The target is a bacterial MIP18 family-like domain-containing protein.

Target sequence: MTKKAKQFPVPPEQRTQPYWALLNNVIDPELGVGIVDLGLIYDVDIKDGCVEITMTFTSMGCPVGPSIIAQVEEVAEEIPDVEKVSINLVWEPAWTADRMNPDVRAMLAI

Starting minibinder: SVSAADLEEVYREILRIIREEGLSREVIEFFLRNVIGDNAYYDEEDGEFYFEGTAEQLRRLLRKLRRIRRLRRIARANQ

A model of the two together, with the target as the first chain:
Amino acid sequence: MTKKAKQFPVPPEQRTQPYWALLNNVIDPELGVGIVDLGLIYDVDIKDGCVEITMTFTSMGCPVGPSIIAQVEEVAEEIPDVEKVSINLVWEPAWTADRMNPDVRAMLAI
Amino acid sequence: SVSAADLEEVYREILRIIREEGLSREVIEFFLRNVIGDNAYYDEEDGEFYFEGTAEQLRRLLRKLRRIRRLRRIARANQ
């Protein structure tokens, strides 16, 4: 029996490693909510000291996008044994509210 | 300095969004507390909110509520 295949995007219930909480320290400035709880981080892949973070935004042309990406890079450097950080910005699959932390989704009535 | 008419327009737009989106007391109080603080509250009986604060705080509240409305629209479109 092989290991359980990792889902993409990683659903809320599978965001269990400490680096998910670390990345959630990057806050959407208008909502005051962490970007992991908003469902913006699709995957974190760590191999040989290289962290590849796959992420999205709720729509193209997000004006705070570059600032958020810079903060993700900065925070990801704090992950133990990280030598290099790479950001994959993707638009497929599209963001949906089901990617949000369910408790945060309920609080914001989304 | 911001005119009284401009502030009233911001206040009315906030109320319009609250009503159009059917936001719960819990959501309304979350944003009131986070943006304005303890000097703001929502009165369920009259459907209005009351505050002591700055024009900038009120505009920030409007921006947050517009973001919520936009996210709800995107969520429905992507179902």

All structures and binding outcomes here were predicted by computer rather than measured.

Our calculations indicated that the first mutant, R70Y+R72L+A75G, strongly disfavored complex formation. In the parent, the starting design, Arg72 on helix 3 hydrogen-bonded to the backbone of target Ala109 and lay against Ile110. Leucine cannot make that bond, and glycine at the peripheral position 75 may have loosened the helix. Binder Arg70 had no lasting contact to lose. The mutant could not be placed reliably on the target.

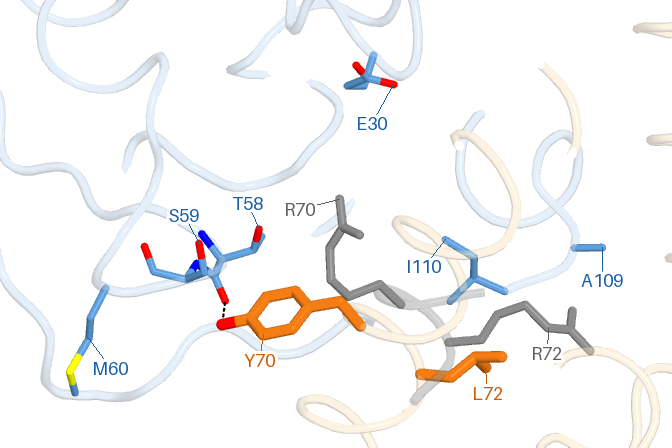
R72L and R70Y near target Thr58, Ala109 and Ile110, with old side chains gray, new ones orange and target residues blue. Here and below, any dashes link polar atoms that lie close in one sampled model; some don't hold up in repeat predictions, and the text doesn't count them.

L23H+R67L+I68Y was predicted to be a strongly affinity-reducing change. Binder Leu23 lay outside the interface, but Arg67 had formed salt bridges with target Asp28 and Glu30, and binder Ile68 had nestled among target Leu31, Leu108 and Ile110. No dependable complex emerged, perhaps because leucine removed the charge pairing while tyrosine crowded a nonpolar patch.

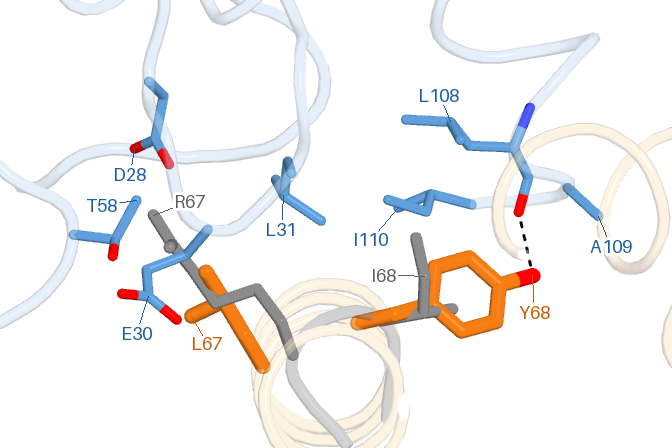
R67L and I68Y with target Asp28, Glu30, Leu31, Leu108 and Ile110.

F31L+K64E+I68V weakened predicted binding. The parent's Phe31, on helix 2, and Ile68 both touched target Leu108, and both became smaller. Glutamate at binder position 64 also brought negative charge near target Glu30. Either effect could have mattered, but the mutant's placement was too uncertain to tell.

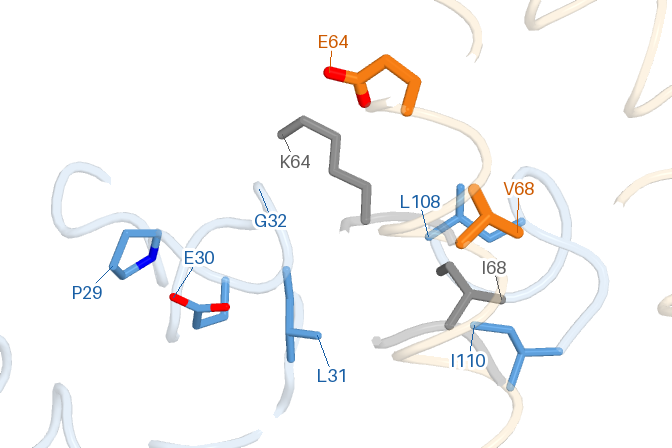
I68V and K64E with target Glu30, Leu31, Leu108 and Ile110.

V27A+R63Q+L71A appeared highly detrimental to modelled binding. Binder Leu71 had rested against target Thr58, Trp95 and Ile110, and binder Val27 against target Ala109. Alanines would fill less of both sites, while glutamine removed a positive charge that grazed target Glu30. No convincing arrangement was found.

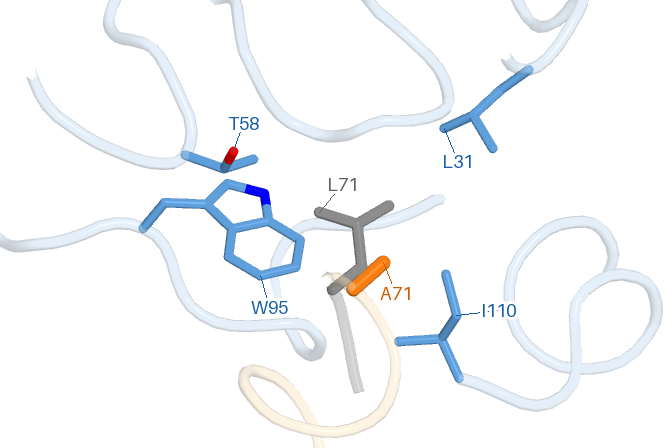
L71A, overlaid on the parent's pose, with target Leu31, Thr58, Trp95 and Ile110.

R63G+L71F+R72T likely disfavored complex formation by a wide margin. With no trustworthy complex, the fit of the binder's Phe71 could not be judged. Threonine at 72 was probably too short to reach the backbone of target Ala109, and glycine at 63 may have destabilized helix 3.

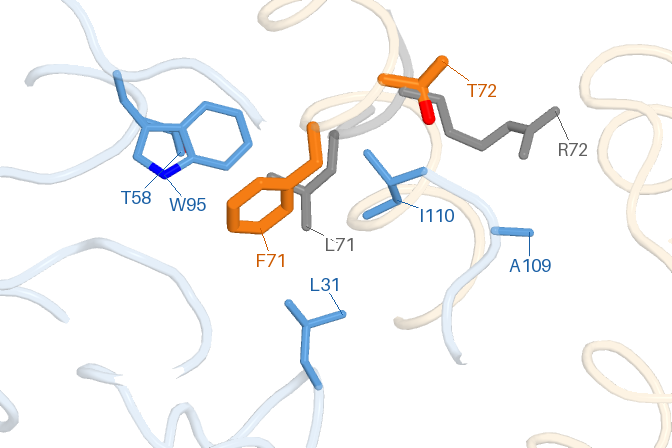
L71F and R72T with target Thr58, Trp95, Ala109 and Ile110.

Introduced into the parent, V27I+F30L+R72N produced a large predicted loss in binding. Binder Val27 and Phe30 had met target Ala109 and Met107, respectively, and both replacements stayed nonpolar. Asparagine at 72 can donate hydrogen bonds but lacks arginine's reach. The binder's position became uncertain, so these effects could not be separated.

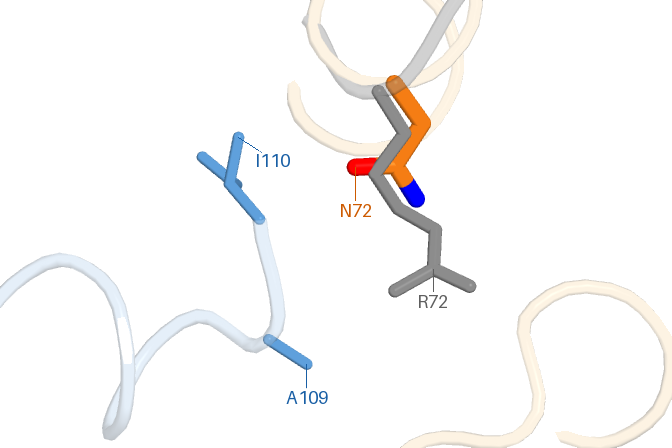
R72N, overlaid on the parent's pose, with target Ala109 and Ile110.

The calculations indicated that L71F+I74L+A75G strongly disfavored the complex. Binder Leu71 and Ile74 had shared target Thr58 and Trp95, with binder Ala75 at the edge of that surface. Reshaping both larger side chains beside a flexible glycine may have spoiled the fit, although no reliable structure was available to show it.

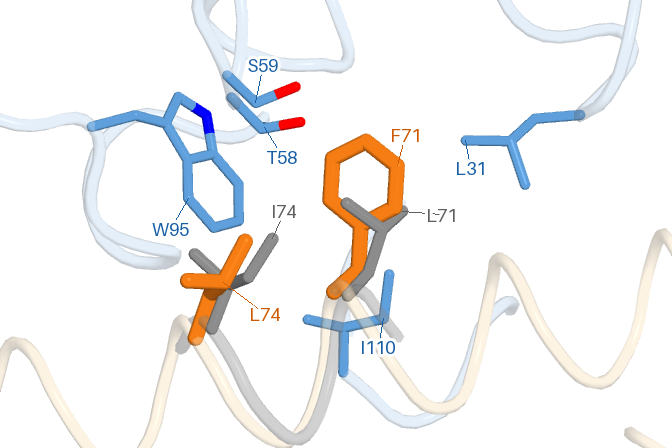
L71F and I74L with target Thr58, Trp95 and Ile110.

F31Y+R67E+L71K was another computed large reduction in affinity, again without a settled binding mode. Glutamate at binder position 67 would face the acidic target residues that arginine had paired with, and lysine at 71 would bring charge against target Trp95 and Ile110. Both plausibly cost more than the hydroxyl added to binder Phe31.

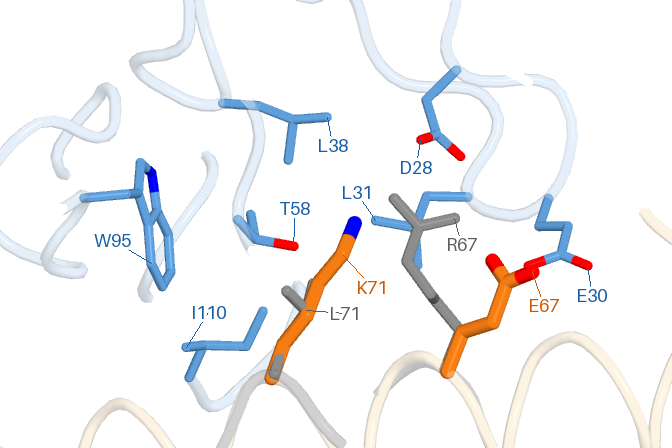
L71K and R67E, overlaid on the parent's pose, with target Asp28, Glu30, Trp95 and Ile110.

R63K+K64N+I74F greatly weakened expected binding. Binder Arg63 and Lys64 had only brushed target Glu30, whereas Ile74 sat against target Thr58 and Trp95. A rigid ring may not have suited that spot, but no well-defined complex emerged to confirm this.

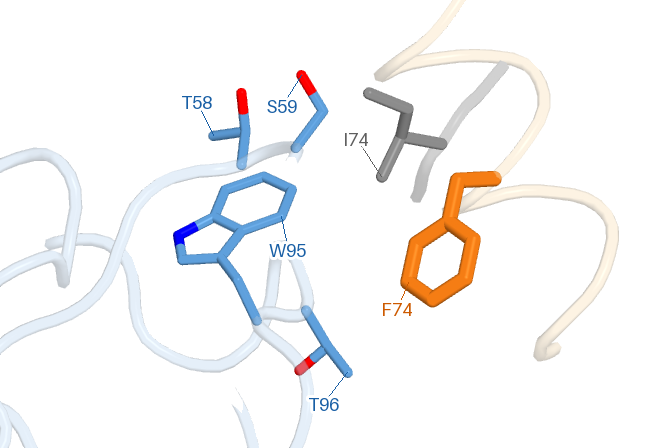
I74F with target Thr58, Trp95 and Thr96.

V27F+R67H+L71F appeared inconsequential for predicted binding. Binder Phe71 spread across target Leu31, Leu38, Trp95, Met100, Leu108 and Ile110, so a ring could fit here after all. Binder Phe27 met target Leu108 in place of Ala109. However, binder His67 touched target Glu30 without forming salt bridges, and binder Ile68 lost its hold on target Leu31 and Leu108. Gains and losses may have cancelled, and the starting design remained the parent.

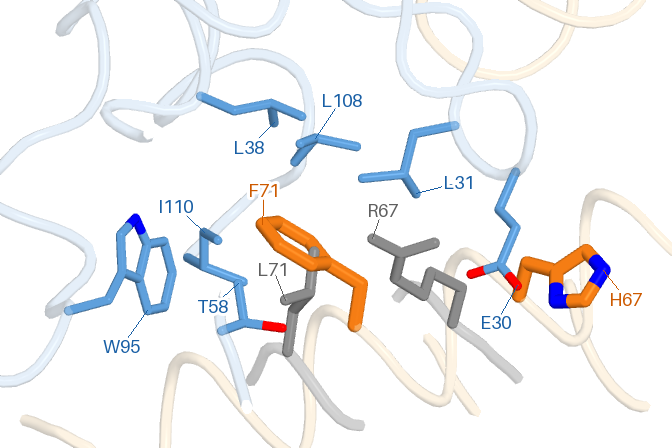
L71F and R67H with target Glu30, Leu31, Leu38, Trp95, Leu108 and Ile110.

S24P+N34V+I36F likely favored complex formation, and this mutant became the parent. The contacts did not explain the gain. Binder Pro24 only skimmed target Ala109, Val34 and Phe36 made no persistent contact, and binder Ile68 and Ile74 slipped away from target Leu108 and Thr58, respectively. Proline might have stiffened the loop before helix 2.

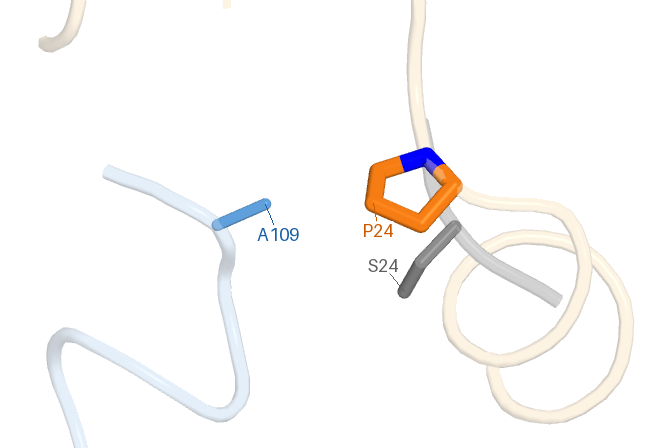
S24P beside target Ala109.

Introduced into this parent, V27N+F30Y+K64S produced a predicted gain in binding and was carried forward. Binder Asn27 kept valine's contact with target Ala109 and added hydrogen bonds to the backbone of Ala106 and Met107. Binder Tyr30 reached target Leu108 as well as Met107, and binder Ser64 hydrogen-bonded to the backbone of target Glu30. Exposed backbone offers partners for well-placed polar side chains, which may explain the combined benefit.

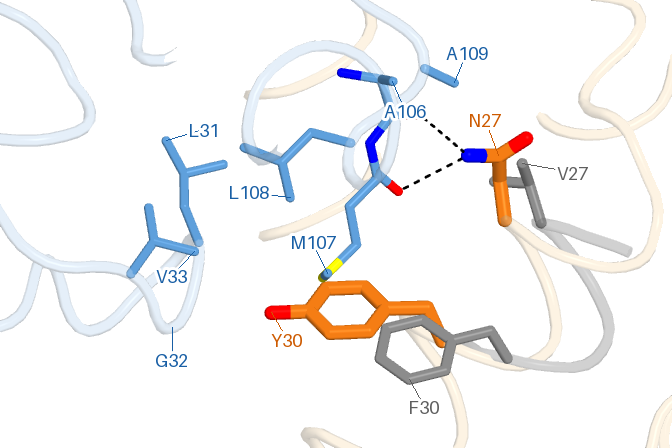
V27N and F30Y with target Ala106, Met107, Leu108 and Ala109.

Our calculations indicated that Y30R+R72Y+N78Q strongly disfavored complex formation, leaving no credible pose. Arginine replaced the binder ring that covered target Met107 and Leu108, while tyrosine at 72 probably could not reproduce the bond to target Ala109. Binder Asn78, which touched target Thr96, was also lengthened.

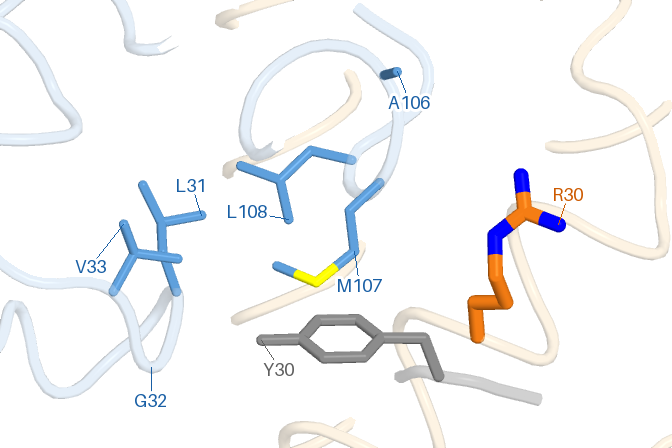
Y30R with target Leu31, Gly32, Met107 and Leu108.

Y30D+R63K+L71V was predicted to reduce affinity sharply. Binder Asp30 scarcely reached target Met107 and lost Leu108, while binder Val71 kept target Trp95 and Ile110 but lost Leu31 and Thr58. Binder Lys63 gained a salt bridge with target Glu30, which apparently could not offset the thinner packing.

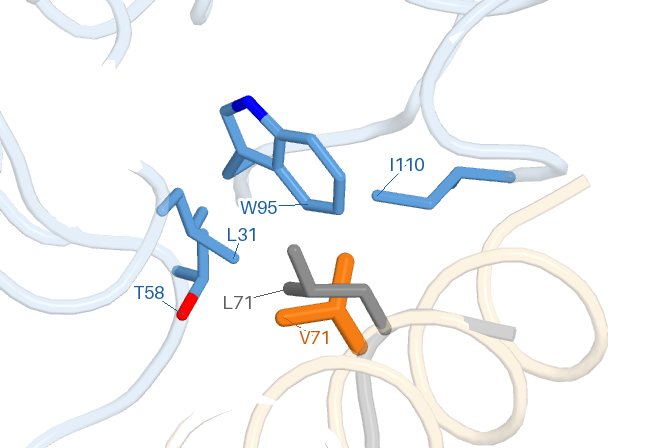
L71V with target Leu31, Thr58, Trp95 and Ile110.

Y30W+R72L+N78D greatly weakened modelled binding. Binder Trp30 hydrogen-bonded to the backbone of target Leu31 and touched Gly32 and Met107, but the binder shifted and its Asn27 lost its backbone bonds. Binder Leu72 lost the bond to target Ala109, and Asp78 only grazed target Thr96. The new bond seemingly came at the expense of established ones.

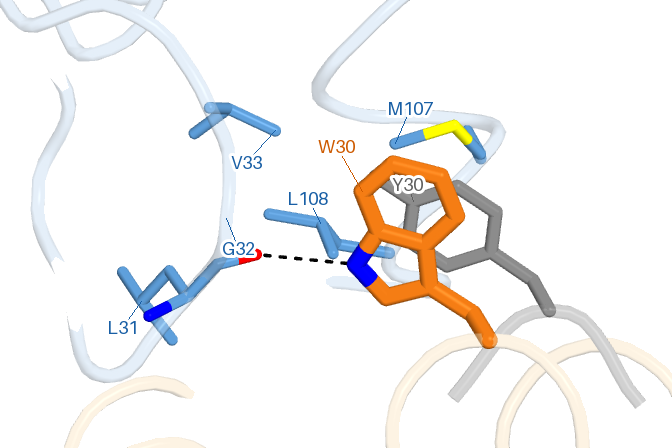
Y30W with target Leu31, Gly32, Met107 and Leu108.

R60A+I68V+R70E appeared beneficial to predicted binding and was kept. Binder positions 60 and 70 had no lasting target contact before or after, and Val68 touched target Leu31 and Leu108 only lightly. Elsewhere, binder Pro24 settled against target Ala109, Tyr30 bonded to the backbone of target Gly32, and Asn27 traded its bond to target Ala106 for one to Leu108. The smaller valine may have let helix 2 settle, though no edit was isolated. Its appearance here also suggests that I68V alone did not explain the earlier loss with F31L+K64E+I68V.

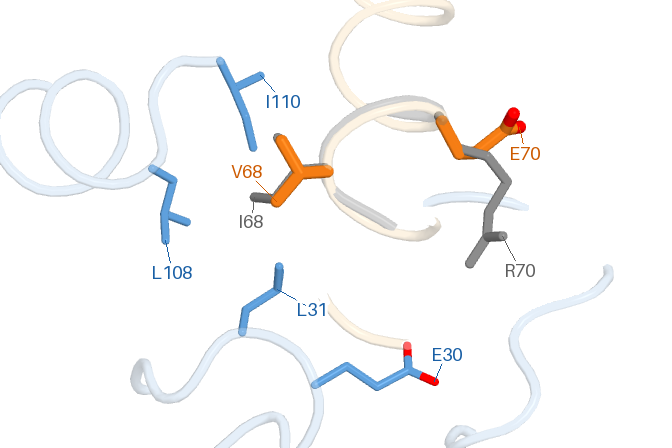
I68V and R70E with target Glu30, Leu31, Leu108 and Ile110.

That mutant was the best design overall, with a confidently modelled interface and far better predicted binding than the start. It carried S24P+V27N+F30Y+N34V+I36F+R60A+K64S+I68V+R70E.

Final design: SVSAADLEEVYREILRIIREEGLPRENIEYFLRVVFGDNAYYDEEDGEFYFEGTAEQLRALLRSLRRVRELRRIARANQ

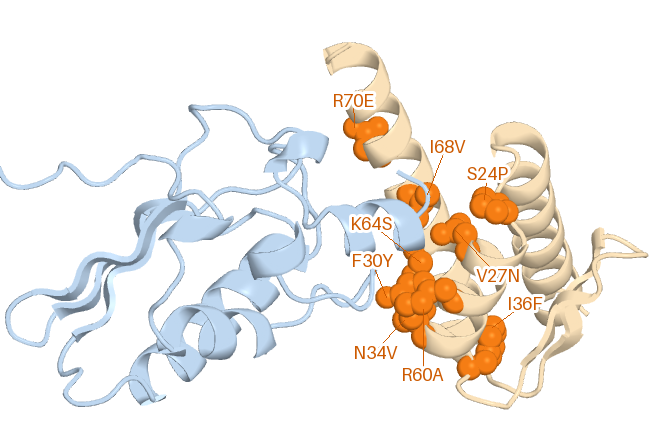
The final complex, with the target pale blue, the binder pale orange and side chains that differ from the start as orange spheres.

The predictions favor a binder that covers the target's nonpolar surface around Leu31, Trp95, Met107, Leu108 and Ile110. On the binder, that meant aromatic rings at 30 and 31, a large hydrophobic residue at 71 and isoleucine at 74, while valine sufficed at 68. They also favor hydrogen bonds to the target's backbone: binder Asn27 to Met107 and Leu108, Tyr30 to Leu31 and Gly32, Ser64 to Glu30, and Arg72 to Ala109. Binder Arg67 complemented the target's acidic Asp28 and Glu30, although histidine was tolerated alongside Phe27 and Phe71.

The predictions argue against replacing binder Arg72, putting charge or tryptophan at 30, shrinking or charging 71, placing acids at 64 or 67, and introducing glycine into helix 3. Since every mutant combined several edits, these preferences remain inferences.